Interviewer: The target is an ISAzo13 family transposase from Acaryochloridaceae, possibly just one domain of it: MISTEQVELIKGKYEALKAEFDERSRRLWSAVEANSFGYGGVVAVAEATGLAESTIRLGQQELKAQVGSARTIQERRIRRQGGGRKS

The starting minibinder is: EEEEEEEEEEEEKLEEFLIIISKLFSKLLDLALELGDEEYRKKVVSLLNYMQEMVDAPNIEEYVKIMNDLYDEQQRLLAELEKALKKKKQ

Here is the predicted structure of the unmutated complex.
């Protein structure tokens, strides 16, 4: 899992930076740190910072939104209706 | 058109590159904090401005351009930090 030492390292980075952050930059930084950490990164960053996991995941999504999410969202809508009464 | 397959390959490459940039940012911050130098810490923090610009980019072409600019600056700063740390650790 994630170790206490890893969480304390992230906490130290957060404390060094948090005076520089507004809400947006904090969210984006947390996402960057979670991406860098890899498996369990969102949990580790949330533990270190007190941010909700959903906030960190939102930042991750924001960072990669241009990569293809708009087209992917449109393509996924094709089968959303699943009701079957239209035939 | 047949551009969809090419775009999927670009998406995978961009996601991988985003991870590389993230790891490099975290490494740069680690190095700046190890050095204990306020000016390097501020330089590393300023890289978040590039990331905000990436998020705000109006299209994928601008996103990639900013991403490349960020990577170039990360490489420059990495060289500076490694040199500064080498001098500190003589």
């Amino acid at each position: 899992m994630i170790s206490t030492e890893q969480v304390e390292l992230i906490k130290g980075k957060y404390e060094a930076l948090k005076a520089e952050f507004d809400e947006r930059s904090r969210r984006l930084w947390s996402a960057v740190e979670a991406n860098s950490f890899g498996y369990g990164g969102v949990v580790a960053v949330a533990e270190a910072t007190g941010l909700a996991e959903s906030t960190i995941r939102l930042g991750q999504q924001e960072l990669k939104a241009q990569v293809g999410s708009a087209r992917t969202i449109q393509e996924r809508r094709i089968r959303r209706q699943g009701g079957g009464r239209k035939s | 058109e047949e551009e969809e397959e090419e775009e999927e390959e670009e998406e995978e490459k961009l996601e991988e590159f985003l991870i590389i940039i993230s790891k490099l940012f975290s490494k740069l911050l680690d190095l700046a904090l190890e050095l204990g130098d306020e000016e390097y810490r501020k330089k590393v923090v300023s890289l978040l401005n590039y990331m905000q610009e990436m998020v705000d980019a109006p299209n994928i072409e601008e996103y990639v351009k900013i991403m490349n600019d960020l990577y170039d600056e990360q490489q420059r700063l990495l060289a500076e930090l490694e040199k500064a740390l080498k001098k500190k650790k003589q």

How does it sit?

Designer: Every structure and binding effect here is computed, not measured. The binder has three helices. The first runs from target V67 past V32 to K13, where binder S26 and D30 make polar contacts. The second lays hydrophobic side chains on target L17, F21, L28 and W29, while binder R41 and D56 form salt bridges with target E20 and R24. The third meets target L63, Q66 and V67.

Interviewer: What happens with S26K, D30A and M54T?

Designer: Computed binding drops sharply, and no reliable pose emerges. Binder S26 had hydrogen-bonded to target K13 and E33, D30 had paired with that lysine, and M54 had grazed target Q66. Adding a positive charge near target K13 while removing a negative one could be repulsive, though there are no dependable new contacts to confirm it.

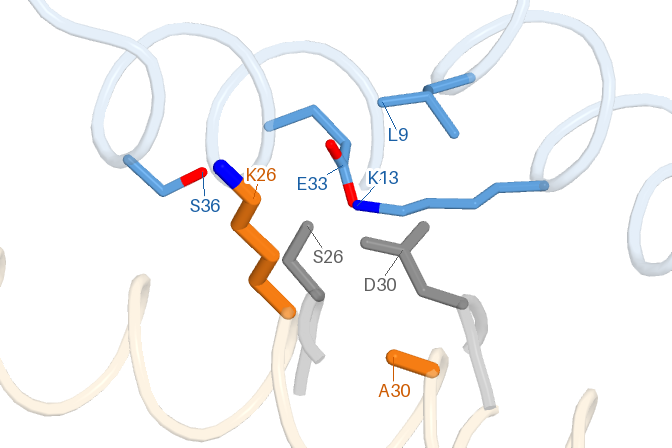
S26K and D30A near target K13, E33 and S36, with old side chains gray, new ones orange and target residues blue. The close-ups each come from a single predicted structure, whose polar contacts are dashed; the text goes by what most predictions agree on, which may be fewer bonds.

Interviewer: And E7D, S26M and L29I, again on the starting design?

Designer: The modelled interaction gets weaker. Binder M26 rests against target V32 and E33 but cannot replace serine's hydrogen bonds. I29 keeps leucine's partners, target K13 and L17, while D7 lies near the like charge of target E75. Binder F25 also loses target W29. The missing hydrogen bonds are one plausible cause among several.

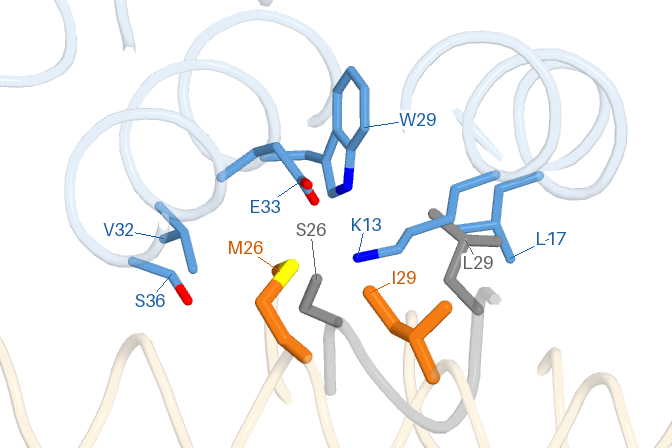
S26M and L29I with target K13, L17, V32 and E33.

Interviewer: What about E1S, L14N and I60M?

Designer: Computed binding goes up, and this variant becomes the running best. Binder position 1 has no lasting contact either way, and N14 touches target V67 as leucine did. On the third helix, M60 keeps target Q66 and also reaches R71. Methionine's longer, flexible chain may suit that edge, but the three swaps share the credit.

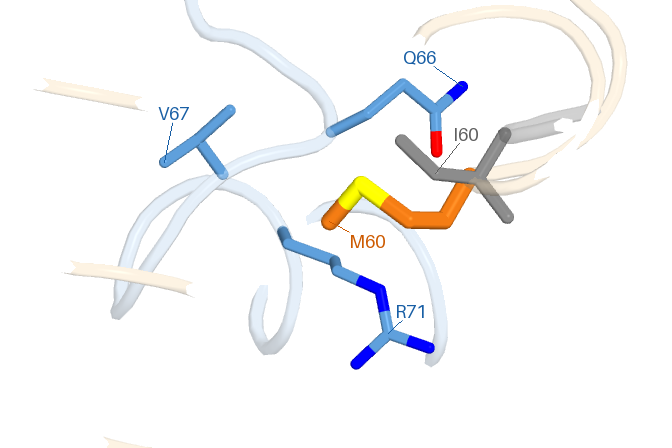
I60M beside target Q66, V67 and R71.

Interviewer: How do S22A and Y63N fare on that background?

Designer: They weaken the modelled interaction. Binder A22 retains target V32 and N35 and adds S36. N63 still touches target Q66 and V67, but tyrosine's hydrogen bond to the backbone of target L63 is gone. Asparagine is probably too short to make it.

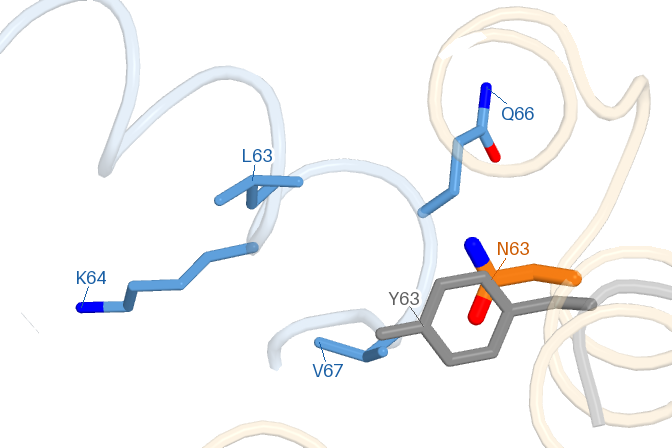
Y63N with target L63, Q66 and V67.

Interviewer: Suppose the swaps are Q52M, V55P and N59G.

Designer: Computed binding falls a long way. Binder V55 had nestled among target L28, E62 and L63, whereas proline holds none of them and may distort the second helix. M52 keeps target L28 and makes a backbone hydrogen bond to R24, while G59 loses a faint touch on target Q66. The binder moves, breaking its R41 salt bridge with target E20.

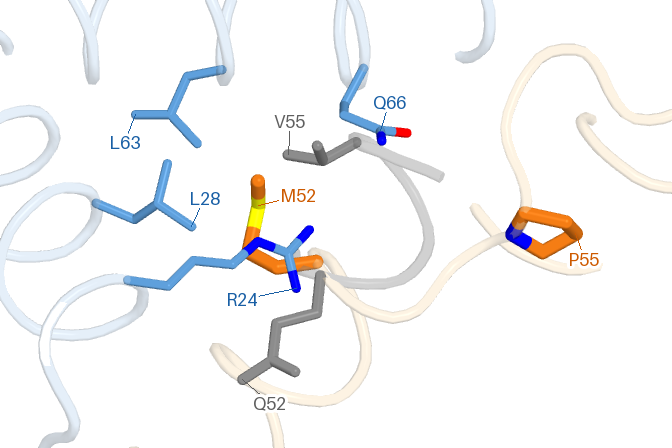
Q52M and V55P near target R24, L28, L63 and Q66, with the old binder overlaid on the new pose.

Interviewer: What do L18R and Y63E do?

Designer: The modelled interaction becomes much weaker. Binder L18 had lain against target L63 and K64, but arginine only brushes the lysine. E63 keeps target Q66 while losing V67 and the backbone hydrogen bond, and the pose changes. Both swaps bring charge to a largely nonpolar patch, which probably suits it poorly.

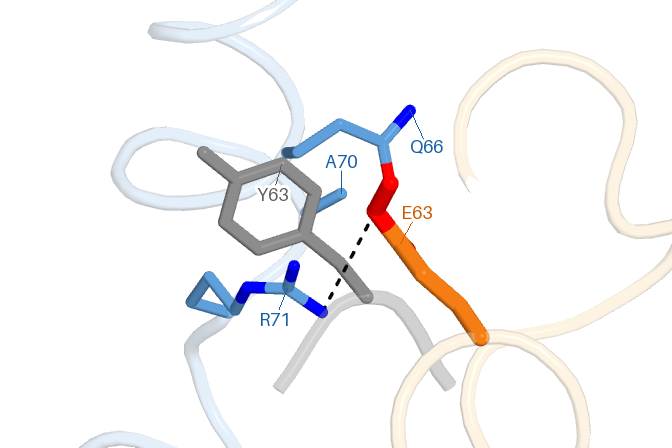
Y63E near target Q66, A70 and R71, with the old binder overlaid on the new pose.

Interviewer: And N14D, E15P and Q52S?

Designer: Down goes computed binding. Binder D14 mostly lets go of target V67, while P15 keeps touching it, although proline may strain the first helix. S52 trades glutamine's packing on target R24 and L28 for hydrogen bonds to R24. Extra hydrogen bonds evidently do not guarantee a better prediction.

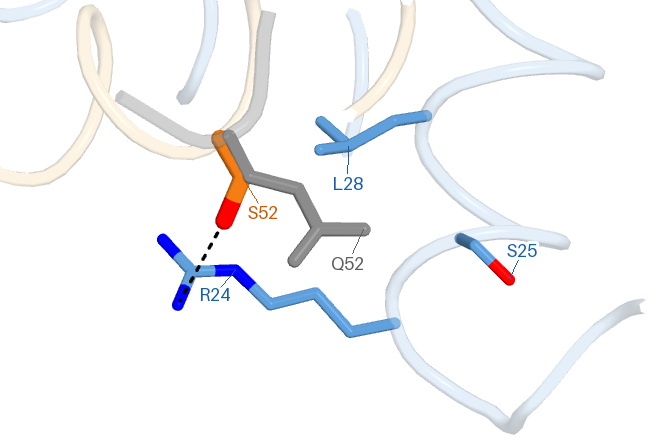
Q52S beside target R24, S25 and L28.

Interviewer: What comes of I19Q, S22F and M54I?

Designer: A large loss in computed binding. Binder Q19 hydrogen-bonds to the backbone of target N35, where isoleucine had packed, and I54 stays marginal. F22 keeps serine's partners and adds target S36 and L63. However, binder L18 loses target L63 and K64, and binder K23 stops packing on target S36. I infer that the ring crowds its neighbours away.

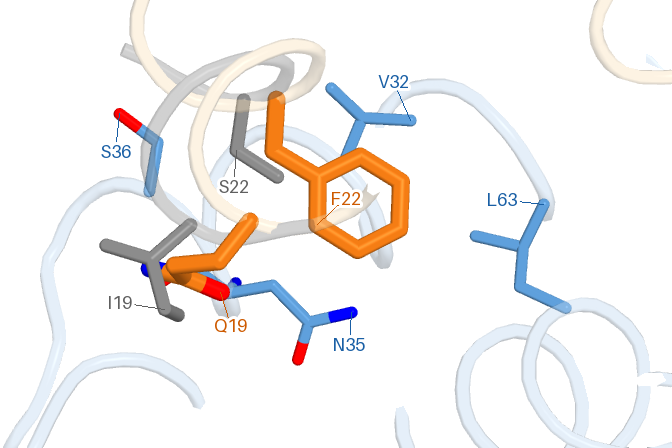
S22F and I19Q with target V32, N35, S36 and L63.

Interviewer: How about L33D with P58K?

Designer: That pair makes the modelled interaction far weaker. Binder L33 had covered target K13 and A16, and aspartate holds neither, despite the lysine's opposite charge. That spot seems to prefer a nonpolar cover. In the loop, K58 gives up only proline's light touch on target Q66. The binder shifts, and its R41 parts from target E20.

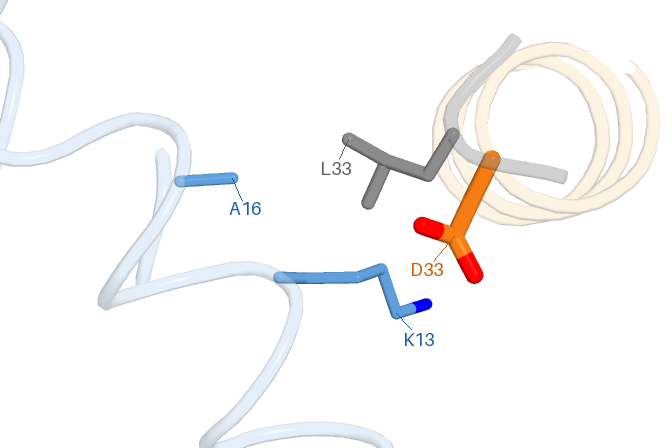
L33D beside target K13 and A16.

Interviewer: Where do L18W, R41Q and Q52Y lead?

Designer: To much lower computed binding and an altered pose. Binder W18 keeps target L63 but loses K64. Q41, uncharged and shorter than arginine, forfeits the salt bridge to target E20 and merely grazes A16. Y52 retains target R24 and L28. Either tryptophan's bulk or the missing charge could be responsible.

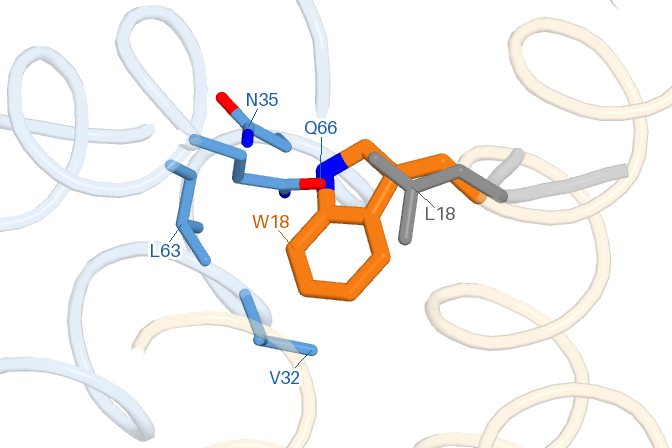
L18W near target V32, N35, L63 and Q66, with the old binder overlaid on the new pose.

Interviewer: And L18G with P58D?

Designer: The modelled interaction weakens greatly. Binder G18 has no side chain to offer target L63 and K64, and glycine can loosen a helix. D58 loses a slight contact with target Q66. As the binder resettles, its L33 leaves target A16 and its V55 leaves target L28, so the disturbance spreads well beyond the swaps.

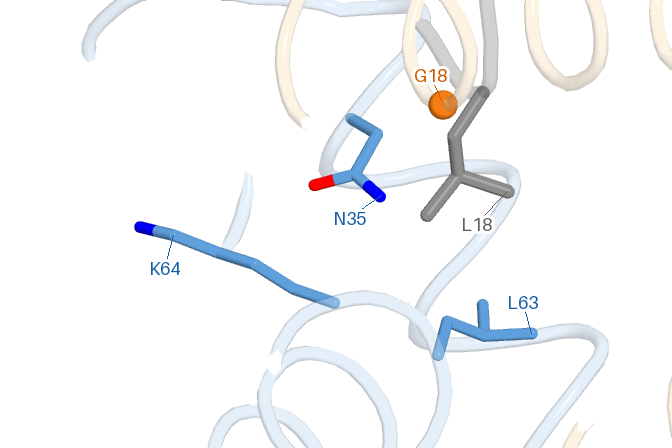
L18G with target N35, L63 and K64.

Interviewer: What is the result of P58L, M60I and Y63L?

Designer: Computed binding goes down steeply. Binder L58 makes no lasting contact, and I60 moves from target Q66 and R71 to I73. L63 on the binder touches target Q66 and A70, but lacks the hydroxyl for tyrosine's hydrogen bond. The pose slips, pulling binder V55 off target L28 and L63. Hydrophobicity alone may not be enough at binder position 63.

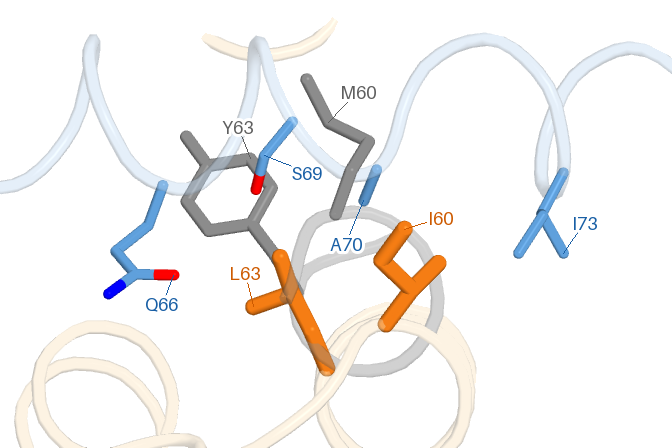
Y63L and M60I near target Q66, A70 and I73, with the old binder overlaid on the new pose.

Interviewer: What about L18F and V55Y?

Designer: They leave the modelled interaction much weaker. Binder F18 keeps target L63 and exchanges K64 for V67. Y55 abandons target L28 and L63, lying against R24, E62 and Q66 instead. The binder is displaced, and its Y63 loses the backbone hydrogen bond. These sites probably fit leucine and valine too closely to accept rings.

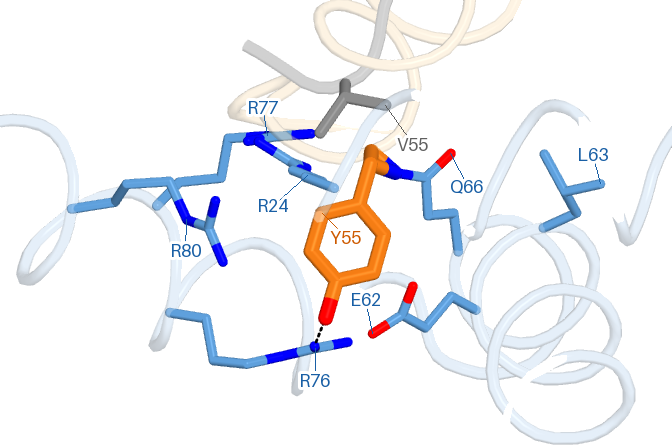
V55Y with target R24, E62, L63 and Q66.

Interviewer: And D30T with M51I?

Designer: The modelled interaction gets stronger, making this the new running best. Binder T30 gives up the salt bridge and hardly reaches target K13, so that charge pair appears dispensable. I51 sits on target L28, where methionine had met V32, and binder Q52 comes off target R24 and L28. A compact, branched side chain may fit better there, but neither swap appears alone and the contacts do not fully explain the gain.

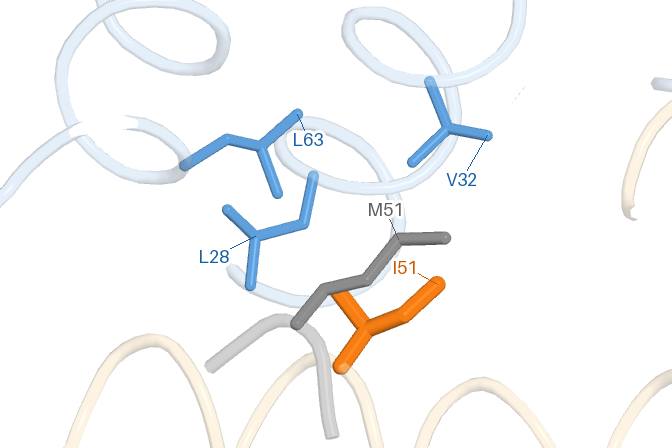
M51I among target L28, V32 and L63.

Interviewer: From there, what do E7A and K83E do?

Designer: Computed binding stays about level, so the running best stands. Binder E7 had only skimmed target R76, and alanine makes no lasting contact. Position 83 stays clear of the target with either charge. Both look peripheral, although binder L18 does lose target K64.

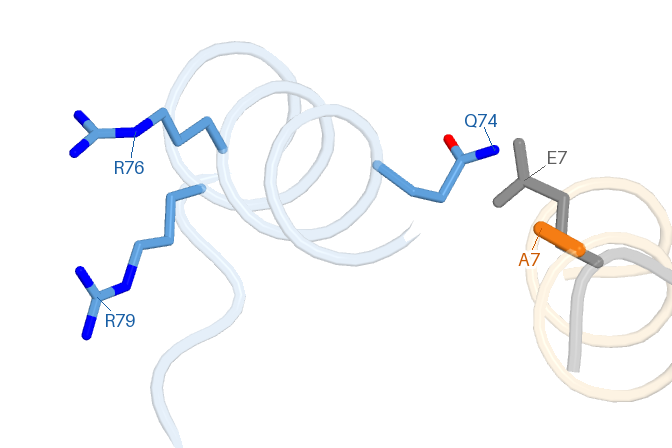
E7A near target Q74, R76 and R79.

Interviewer: How do E11T, K42R and P58K compare?

Designer: The modelled interaction is essentially unchanged, and they are not kept. Binder T11 loses target V67, R42 loses a faint contact with target E20, and K58 just brushes target V67. Binder A57 and M60 also release target Q66, so this rim seems forgiving. Since P58K is tolerated here, L33D was probably the main problem in their earlier pairing, though the background differs.

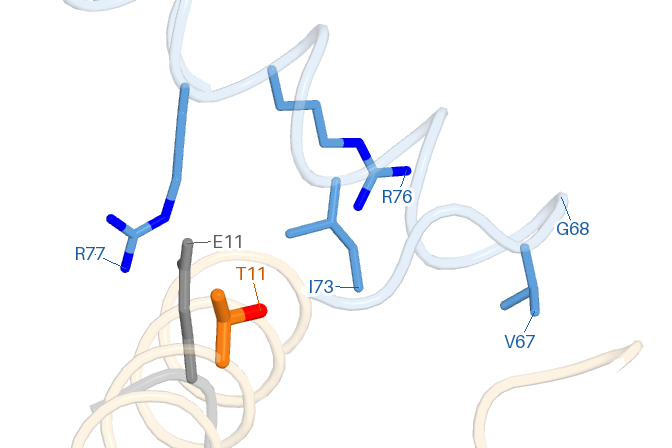
E11T near target V67, G68 and I73.

Interviewer: What happens with E11F, R41N and I51Y?

Designer: Computed binding declines. Binder F11 moves from target V67 to A70 and I73, and Y51 from target L28 to V32 and L63. N41 loses both the salt bridge to target E20 and a hydrogen bond to the backbone of A16. As with glutamine earlier, a shorter neutral residue seems a poor substitute for arginine, although the rings may contribute.

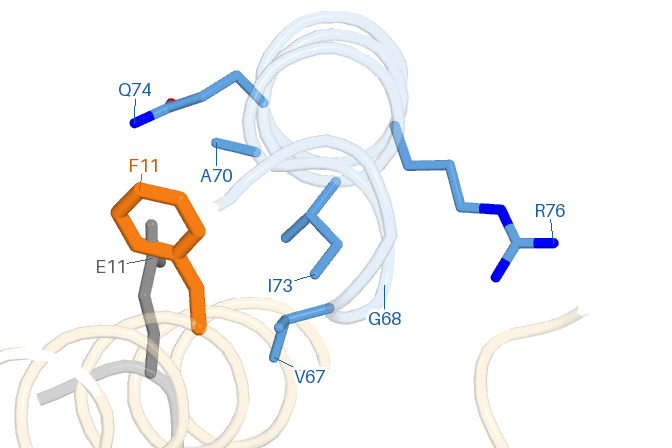
E11F with target V67, A70 and I73.

Interviewer: And S22N with M60P?

Designer: There is little change in the modelled interaction, so neither is adopted. Binder N22 keeps target V32 and N35, gaining a hydrogen bond to N35 but losing S36. P60 moves from target Q66 and V67 to S69 and A70, and the pose shifts. Both swaps may be tolerated, or their effects may cancel.

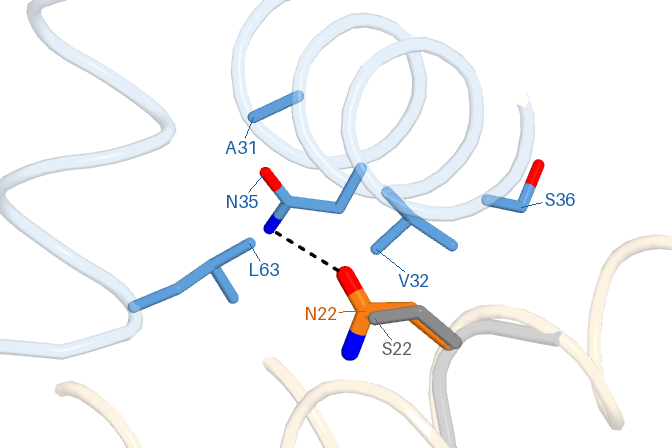
S22N near target V32, N35 and S36, with the old binder overlaid on the new pose.

Interviewer: Which design comes out best overall?

Designer: The one carrying E1S, L14N, I60M, D30T and M51I. Its computed binding is higher than the starting design's, and its interface is confidently predicted. Its sequence is: SEEEEEEEEEEEKNEEFLIIISKLFSKLLTLALELGDEEYRKKVVSLLNYIQEMVDAPNMEEYVKIMNDLYDEQQRLLAELEKALKKKKQ

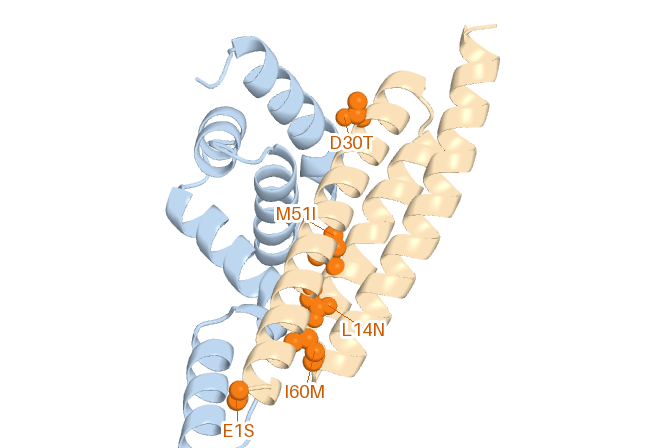
The final complex, with the target pale blue, the binder pale orange and side chains that differ from the start as orange spheres.

Interviewer: So what does this target want from a binder?

Designer: The predictions favor a close-fitting hydrophobic core: binder L18 on target L63 and K64, I51 and V55 on target L28, F25 and L48 on target W29, and L29 and L33 along target K13. Around it they favor polar side chains of the right reach: binder S26 for target K13 and E33, R41 for target E20, and Y63 for the backbone of target L63. Binder D56 pairs with target R24, though it, F25 and L48 are never varied.

Binder position 22 appears to accept small or modest polar residues, and positions 7, 11, 42, 58, 60 and 83 allow some freedom. Because the swaps come in groups, individual preferences remain inferences. Still, the predictions argue against rings at binder positions 18, 22 and 55, charge at 18, 26, 33 and 63, glycine or proline in the core, and giving up R41 or Y63.